Near the middle of this binding site sat a glutamine on the target, and it is the residue to keep in view, because the starting binder reached it from two separate loops. The target was an HTH cro/C1-type domain-containing protein from Gammaproteobacteria, and the sequence shown may be only one domain of it. Domains of this family typically bind DNA. The binder was a nanobody, and both chains are numbered sequentially from their first residue.

Target sequence: MKGFFPVQCTTTLHKIGLLVKEARLRLSIRQVDLAEQADISLRAVRHIEAGNAEGVSLRDFMMALFTLGITDRVFQSLNEDPAFTSRFLDTAGDKRVRLPKSRSEDF

Starting binder sequence: QVQLQESGGGLVQAGGSLRLSCAASGTRYIPLLMGWYRQAPGKEREFVAAINIEGNTEYADSVKGRFTISRDNAKNTVYLQMNSLKPEDTAVYYCAVSLRPGRSPDEMDYWGQGTQVTVSS

The predicted pose of the binder on its target:
């Protein structure tokens, strides 16, 4: 059985796919041109634009966005989040979550 | 084939301004990186400024604060606004583009013929 992909995630990928298609058409290039220029497969381009991108690698997804010049537009909240404009991120990168040692492992 | 047509060069007095333009045509691809370079007589060609498809810019130290690069993606055109011009800015200015992802300003694929900028004392 295939694993479930939440409807909310599918909806988000569909919205991104519409933005990718709109940007490509605004630049007047074909899907094959985008695929070649982004160094990704035509299948990946078609899946992304159709909102069927759950199996597309993050690398290929980011290459499509970069090639169209829409990375910031898709991830707009990253540019507006105060956490990315503060020194908090400099210290947060050294932290990780650890399982407490006293929960189960000592016995 | 990719064609780059530069315009806007000329003679200007020191302290003046010029705006260079370069339109890219003859390709089915997006100019992912566009840039300006210059070569003075007897010198090596040097980087001036570059701009990628997302609008991120890079400048040579010698022109920061005086020159501004911009682009119009719908027209595949790059601009160089040159303010506070100095005689040292006298050179042939070349437009260049890259059509491949991940290229840096020293990896341009296509070059224009150049336009003369002359800054008089």

That glutamine was the target's Gln37. In the starting model, the binder's first loop (CDR1) packed on it through Tyr29 and Leu32, and the backbone of Ile30 hydrogen-bonded to it. The third loop (CDR3) joined in through the backbone of Leu99 and the side of Pro101. Nearby, the binder's Arg28 formed a salt bridge with the target's Asp33, though it also sat close to the like-charged Arg30. The second loop (CDR2) covered another patch: Ile53 packed on the target's Gly69, while Glu54 hydrogen-bonded to Thr71 but lay near Asp72, another negative charge. Everything that follows, structures and outcomes alike, was computed by a model that predicts structures and judges their interfaces; nothing was measured at the bench.

The first mutant carried p.Asn56Tyr, in CDR2. Binding of the binder after this replacement was predicted to be better than that of the starting design. Asn56 had made no steady contact with the target, whereas Tyr56 hydrogen-bonded to the target's Asp72. A polar hydroxyl group beside an acid is a sensible pairing, and that probably helped, even though Tyr29 lost its packing on Asp33 and Pro101 its packing on Gln37. This mutant became the working design.

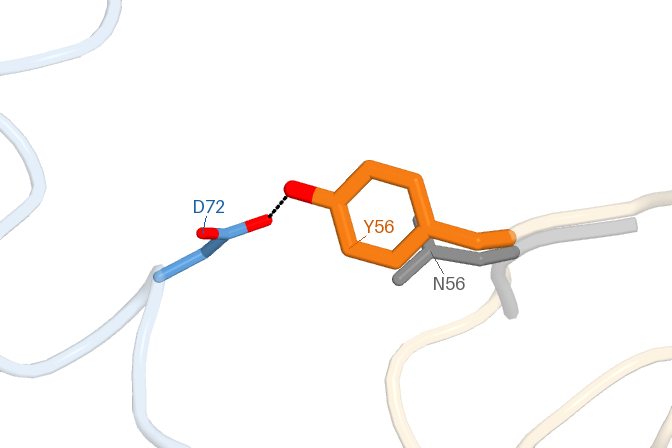
The p.Asn56Tyr replacement, with the old side chain in gray, the new one in orange and the target's Asp72 in blue. Each close-up shows one of several predicted models, with close polar atoms joined by dashes; the text counts only contacts that most of the models share.

The next mutant combined p.Tyr29Phe/p.Glu54Asn, one replacement in CDR1 and one in CDR2. With both in place, affinity for the target would probably increase, according to the model. Phe29 gave up the tyrosine's hydrogen bond to the target's Glu36 but still packed on Glu36 and Gln37. Asn54 kept its bond to the Thr71 side chain, and hydrogen-bonded to the backbone of Phe66, Ile70 and Thr71. Losing the negative charge near Asp72 may have helped, but the replacements came together, so neither could be given the credit. The pair was carried forward in the working design.

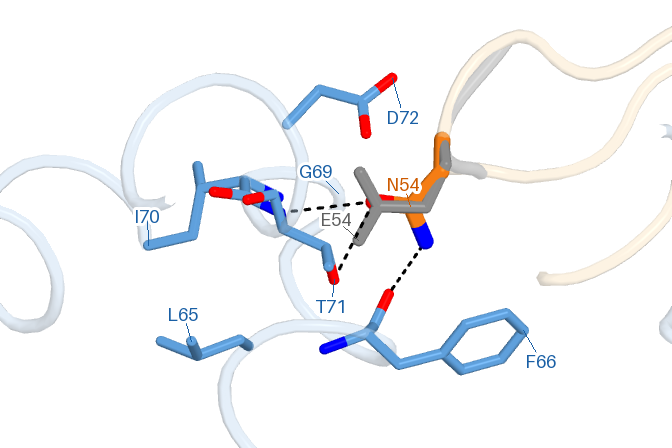
The p.Glu54Asn replacement, with the old binder laid onto the new pose, near the target's Phe66, Gly69, Ile70, Thr71 and Asp72.

Then came p.Asn54Trp/p.Gly102Val, in CDR2 and CDR3. The pair appeared strongly detrimental to binding in the prediction. Asn54 had been hydrogen-bonding along the target's backbone and packing on Phe66 and Gly69; the model could not place Trp54 with any confidence, nor Val102, which replaced a glycine without steady contacts. A large aromatic ring was probably a poor stand-in for a compact amide, although the valine may have shared the blame. The working design stayed as it was.

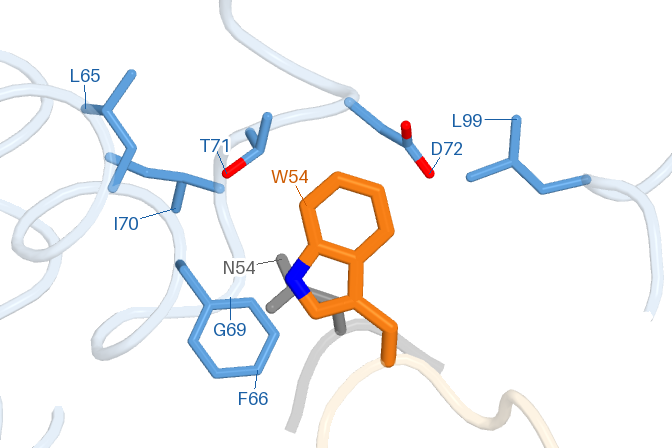
The p.Asn54Trp replacement beside the target's Phe66, Gly69, Ile70 and Thr71.

The next mutant had p.Leu99Phe, in CDR3. Predicted binding of this binder to the target, given that replacement, stayed about level. Leu99 met the target's Gln37 through its backbone, and Phe99 did the same. Since the backbone is common to both residues, the change of side chain probably had little to act on. The working design was kept.

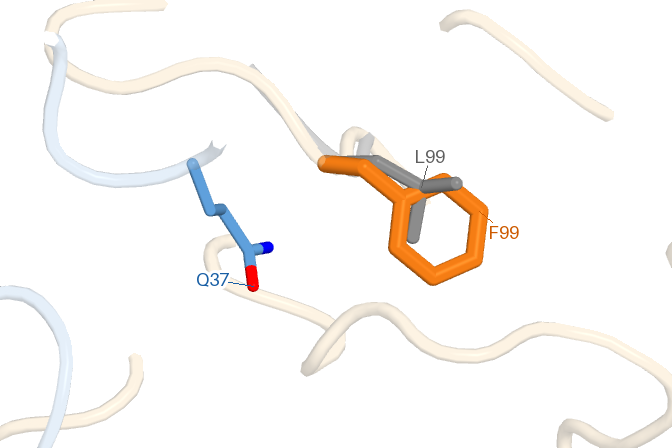
The p.Leu99Phe replacement next to the target's Gln37.

Further along CDR3, the binder was altered by p.Arg103Gln. Its predicted grip on the target was left much as it was. Arg103 had made no steady contact, while Gln103 packed on the target's Phe66. That looked like a gain on paper, but a polar side chain against an aromatic ring may be worth little. The replacement was not carried forward.

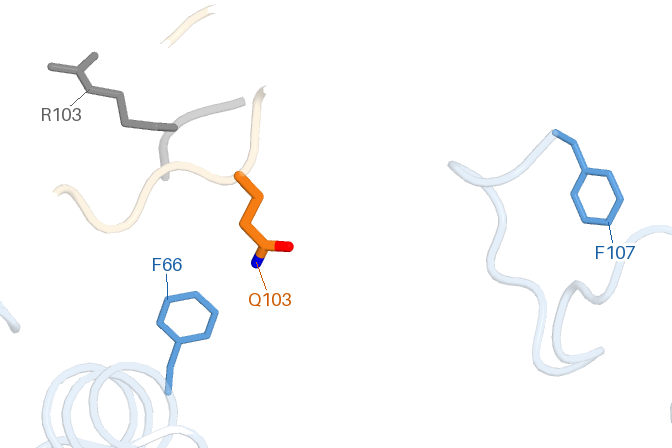
The p.Arg103Gln replacement, with the target's Phe66 and Phe107 drawn.

Back in CDR2, the next mutant carried p.Thr57Lys. Its binding was predicted to be about on par with that of the working design. Neither Thr57 nor Lys57 made steady contact with the target, so the added positive charge probably had no firm partner there. The threonine stayed.

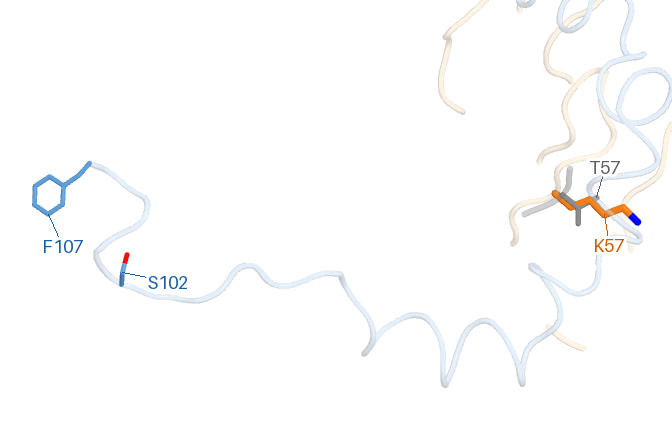
The p.Thr57Lys replacement, with the target's Ser102 and Phe107 drawn.

Attention returned to CDR1 with p.Phe29Ile. In the event of this replacement, affinity would probably decrease. Phe29 had packed on the target's Glu36 and Gln37; the new isoleucine only grazed Gln37 and the target's own Ile29. Arg28 gained packing on Arg30 and Ile30 on Gln37, but Leu32 lost Gln37 and Ile53 lost Phe66. The loss of firm contact at position 29 was the likeliest reason. The working design kept its phenylalanine.

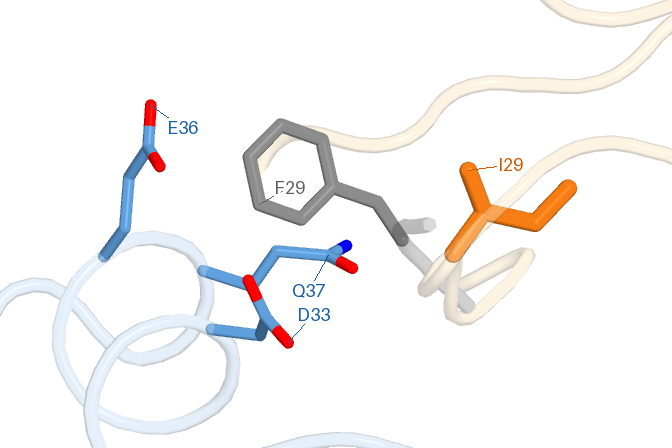
The p.Phe29Ile replacement near the target's Asp33, Glu36 and Gln37.

The same position changed again in p.Phe29Asn/p.Ile30Leu. Together these appeared more or less inconsequential for binding, as modelled. Asn29 no longer packed on Glu36 but held on to Gln37, which a polar side chain can do comfortably. Leu30 repeated everything Ile30 had done: packing on the target's Leu27, Ile29 and Thr67, plus the backbone hydrogen bond to Gln37. A small gain and a small loss could have cancelled out, so the pair did not prove either replacement neutral. The working design was unchanged.

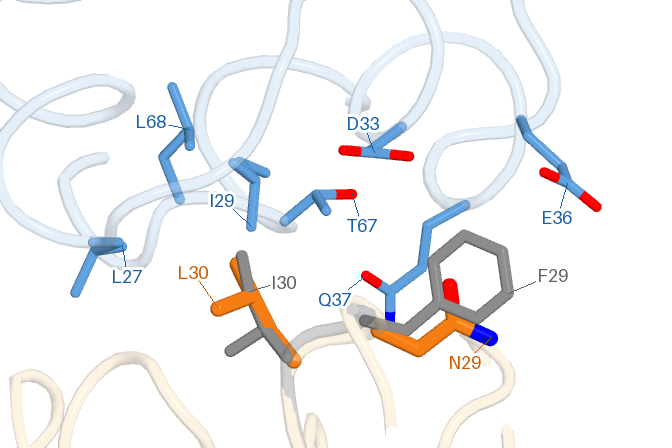
The p.Phe29Asn/p.Ile30Leu replacements near the target's Leu27, Ile29, Glu36, Gln37 and Thr67.

Next was p.Glu58Asp, at the far end of CDR2. Predicted binding, given this replacement, held about level. One acid took the place of another, and neither made a steady contact with the target, so there was little reason to expect a shift. Glu58 remained.

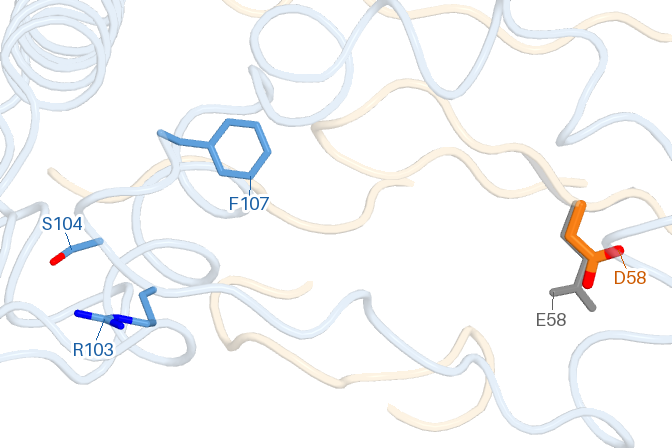
The p.Glu58Asp replacement, with the target's Arg103, Ser104 and Phe107 drawn.

The binder was then altered by p.Asn54Gly. Its grip on the target was thereby loosened, by the model's reckoning. Gly54 only brushed the target's Gly69, and the whole pose shifted. Tyr56 now packed on Asp72 and Pro101 on Phe66, but Ile53 lost Phe66. Glycine has no side chain with which to replace asparagine's hydrogen bonds, which probably explains the drop. Asn54 stayed in the working design.

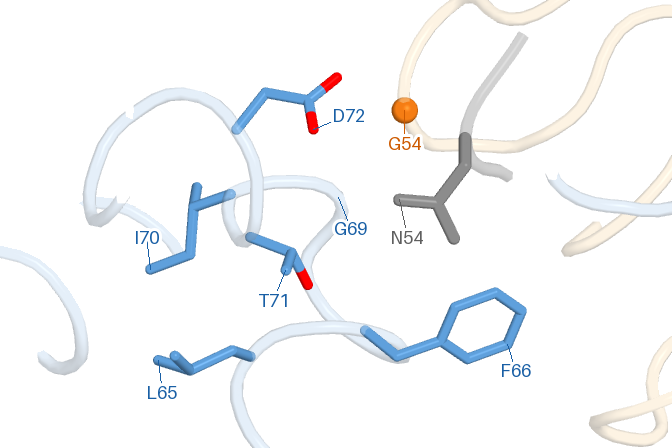
The p.Asn54Gly replacement near the target's Phe66, Gly69, Ile70 and Thr71.

Close by in CDR2, another mutant had p.Asn52Glu. Its binding was predicted to be far worse than that of the working design. Asn52 had merely skimmed the target's Phe66, and Glu52 made no steady contact at all. Yet the pose shifted: Ile53 moved its packing from Phe66 to Leu68, and Asn54 lost both its packing on Phe66 and its hydrogen bond to that residue's backbone. A negative charge beside a greasy ring was probably unwelcome. The mutant was dropped.

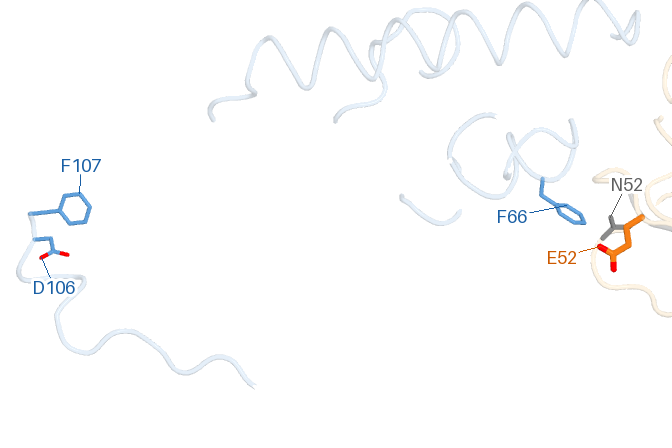
The p.Asn52Glu replacement, with the target's Phe66, Asp106 and Phe107 drawn.

In CDR1, the next mutant carried p.Arg28Lys. With lysine there, affinity would probably decrease. Arg28 had packed on the target's Asp33 and formed a salt bridge with it, despite the nearby Arg30. Lys28 still packed on Asp33, but its salt bridge went to Glu36 instead. One salt bridge had replaced another, so the contacts did not really explain the loss; they suggested only that positive charge alone was not enough. The arginine was retained.

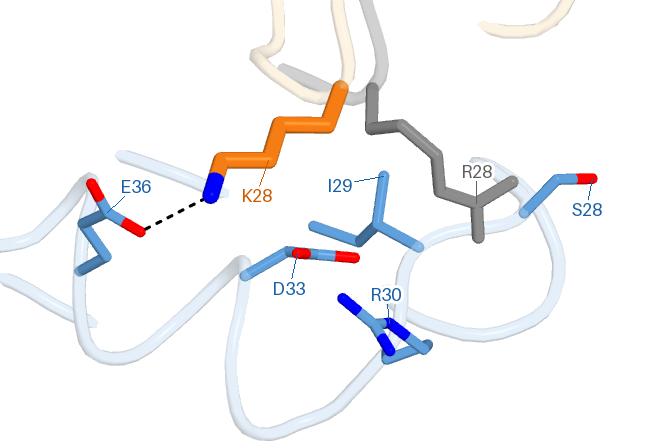
The p.Arg28Lys replacement among the target's Arg30, Asp33 and Glu36.

Two loops changed at once in p.Tyr56Ser/p.Pro105Phe. The combination appeared severely detrimental to binding in the model. Ser56 lost the hydrogen bond to the target's Asp72, and position 105 made no steady contact before or after. The pose shifted, and Ile53 gave up both Phe66 and Gly69 for Leu27. The shorter serine may have failed to reach Asp72, but the phenylalanine could have contributed to the shift. The working design stood.

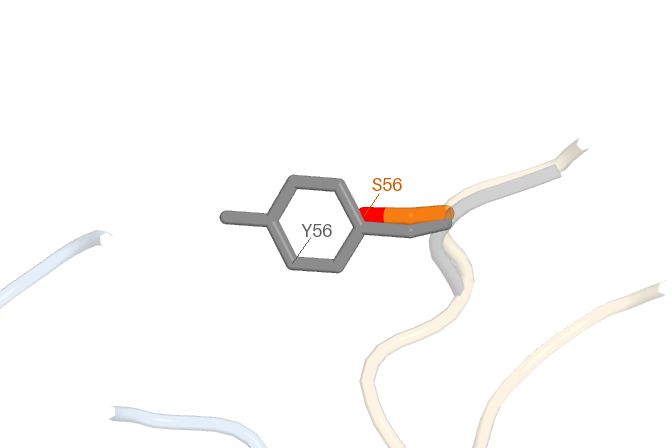
The p.Tyr56Ser replacement, with the old binder laid onto the new pose and no target residue close enough to be drawn.

Then came p.Leu32Gln, in CDR1. Predicted binding of this binder to the target rose. Leu32 had packed on the target's Gln37 and Thr67; Gln32 kept both and added a hydrogen bond to the backbone of Thr67. Pro101 also came to pack on Gln37 and Phe66, although Ile30 lost its packing on Thr67. An amide that could both pack and hydrogen-bond probably suited this mixed surface better than a purely greasy chain. The replacement entered the working design.

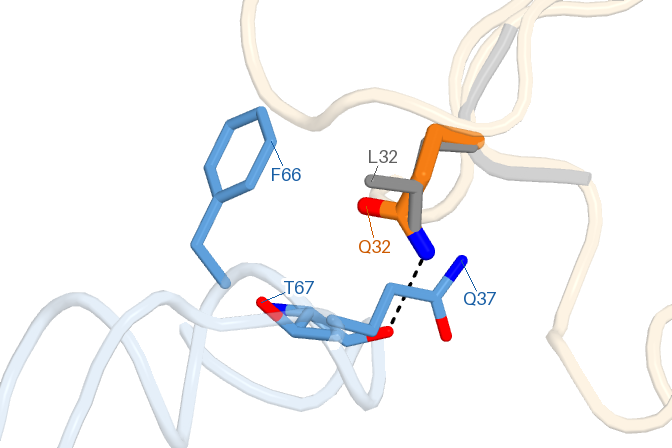
The p.Leu32Gln replacement near the target's Gln37, Phe66 and Thr67.

On that new background, the binder was altered by p.Arg28Met/p.Leu99Phe. Its predicted grip was loosened. Arg28 had by now bridged both Asp33 and Glu36, while Met28 just touched Ser28, Ile29 and Asp33 of the target. Methionine carries no charge to offer those acids. Phe99 kept the backbone hydrogen bond to Gln37, and p.Leu99Phe alone had been about neutral on the earlier background, so suspicion fell mainly on the methionine. The working design kept its arginine.

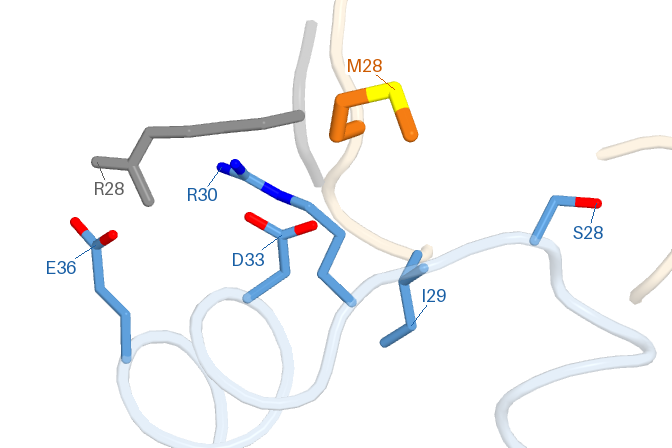
The p.Arg28Met replacement among the target's Ser28, Ile29, Arg30, Asp33 and Glu36.

The next mutant carried p.Ile53Gln, in CDR2. Its binding was predicted to be far worse than that of the working design. Ile53 had packed on the target's Phe66 and Gly69, and the model found no dependable position for Gln53. A polar amide was probably a poor substitute for a greasy side chain against Phe66. Ile53 stayed, and the series ended there.

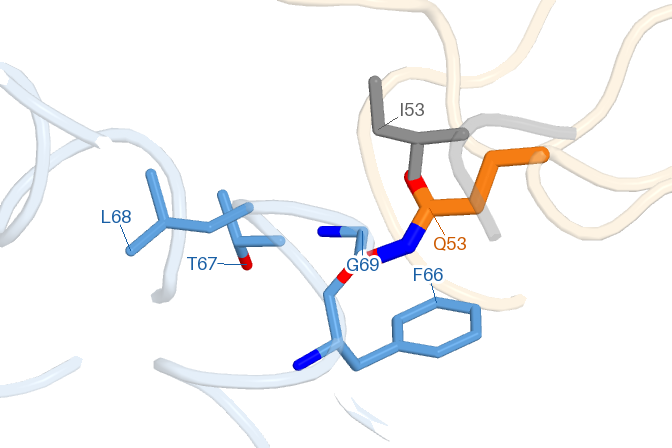
The p.Ile53Gln replacement near the target's Phe66, Thr67, Leu68 and Gly69.

The overall best was therefore the working design that had taken up p.Asn56Tyr, p.Tyr29Phe/p.Glu54Asn and p.Leu32Gln. It was predicted to bind far better than the starting design, with an interface modelled confidently.

Final binder sequence: QVQLQESGGGLVQAGGSLRLSCAASGTRFIPQLMGWYRQAPGKEREFVAAININGYTEYADSVKGRFTISRDNAKNTVYLQMNSLKPEDTAVYYCAVSLRPGRSPDEMDYWGQGTQVTVSS

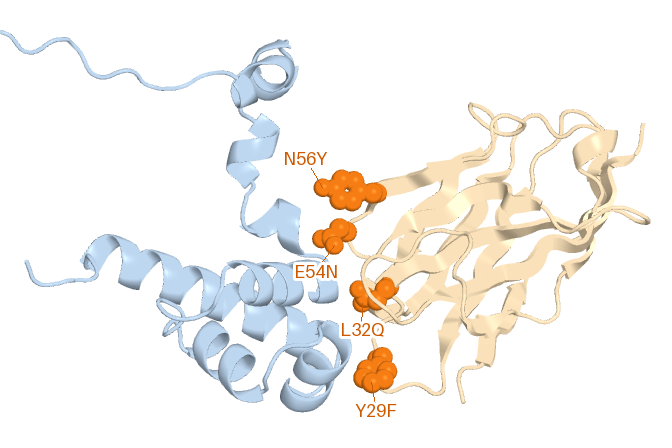
The whole final complex, with the target in pale blue, the binder in pale orange and the side chains that differ from the start as orange spheres.

What, then, did this target want from a binder? Around its acids, Asp33 and Glu36, the predictions favored arginine at position 28; lysine was weaker, and so was methionine, though tested with a second change. At 29, they favored a side chain that kept firm contact with Gln37: phenylalanine served, isoleucine did not, and asparagine held level alongside a leucine at 30. Position 30 called for a greasy residue, and 32 for glutamine, which could pack and hydrogen-bond at once.

In CDR2, the predictions favored isoleucine at 53, against Phe66 and Gly69, and asparagine at 54, along the backbone from Phe66 to Thr71. Glycine at 54 lost ground, and tryptophan fared badly in company with another change. Tyrosine at 56 suited Asp72, while the case against serine was clouded by its partner. A negative charge at 52 was best avoided. At 99 the backbone did the visible work, so leucine and phenylalanine served about equally. Pro101 packed on Gln37, Met63 and Phe66 in the final model, but was never varied. The single replacements tried at 57, 58 and 103 changed little, so the predictions favored spending effort on the contact positions instead.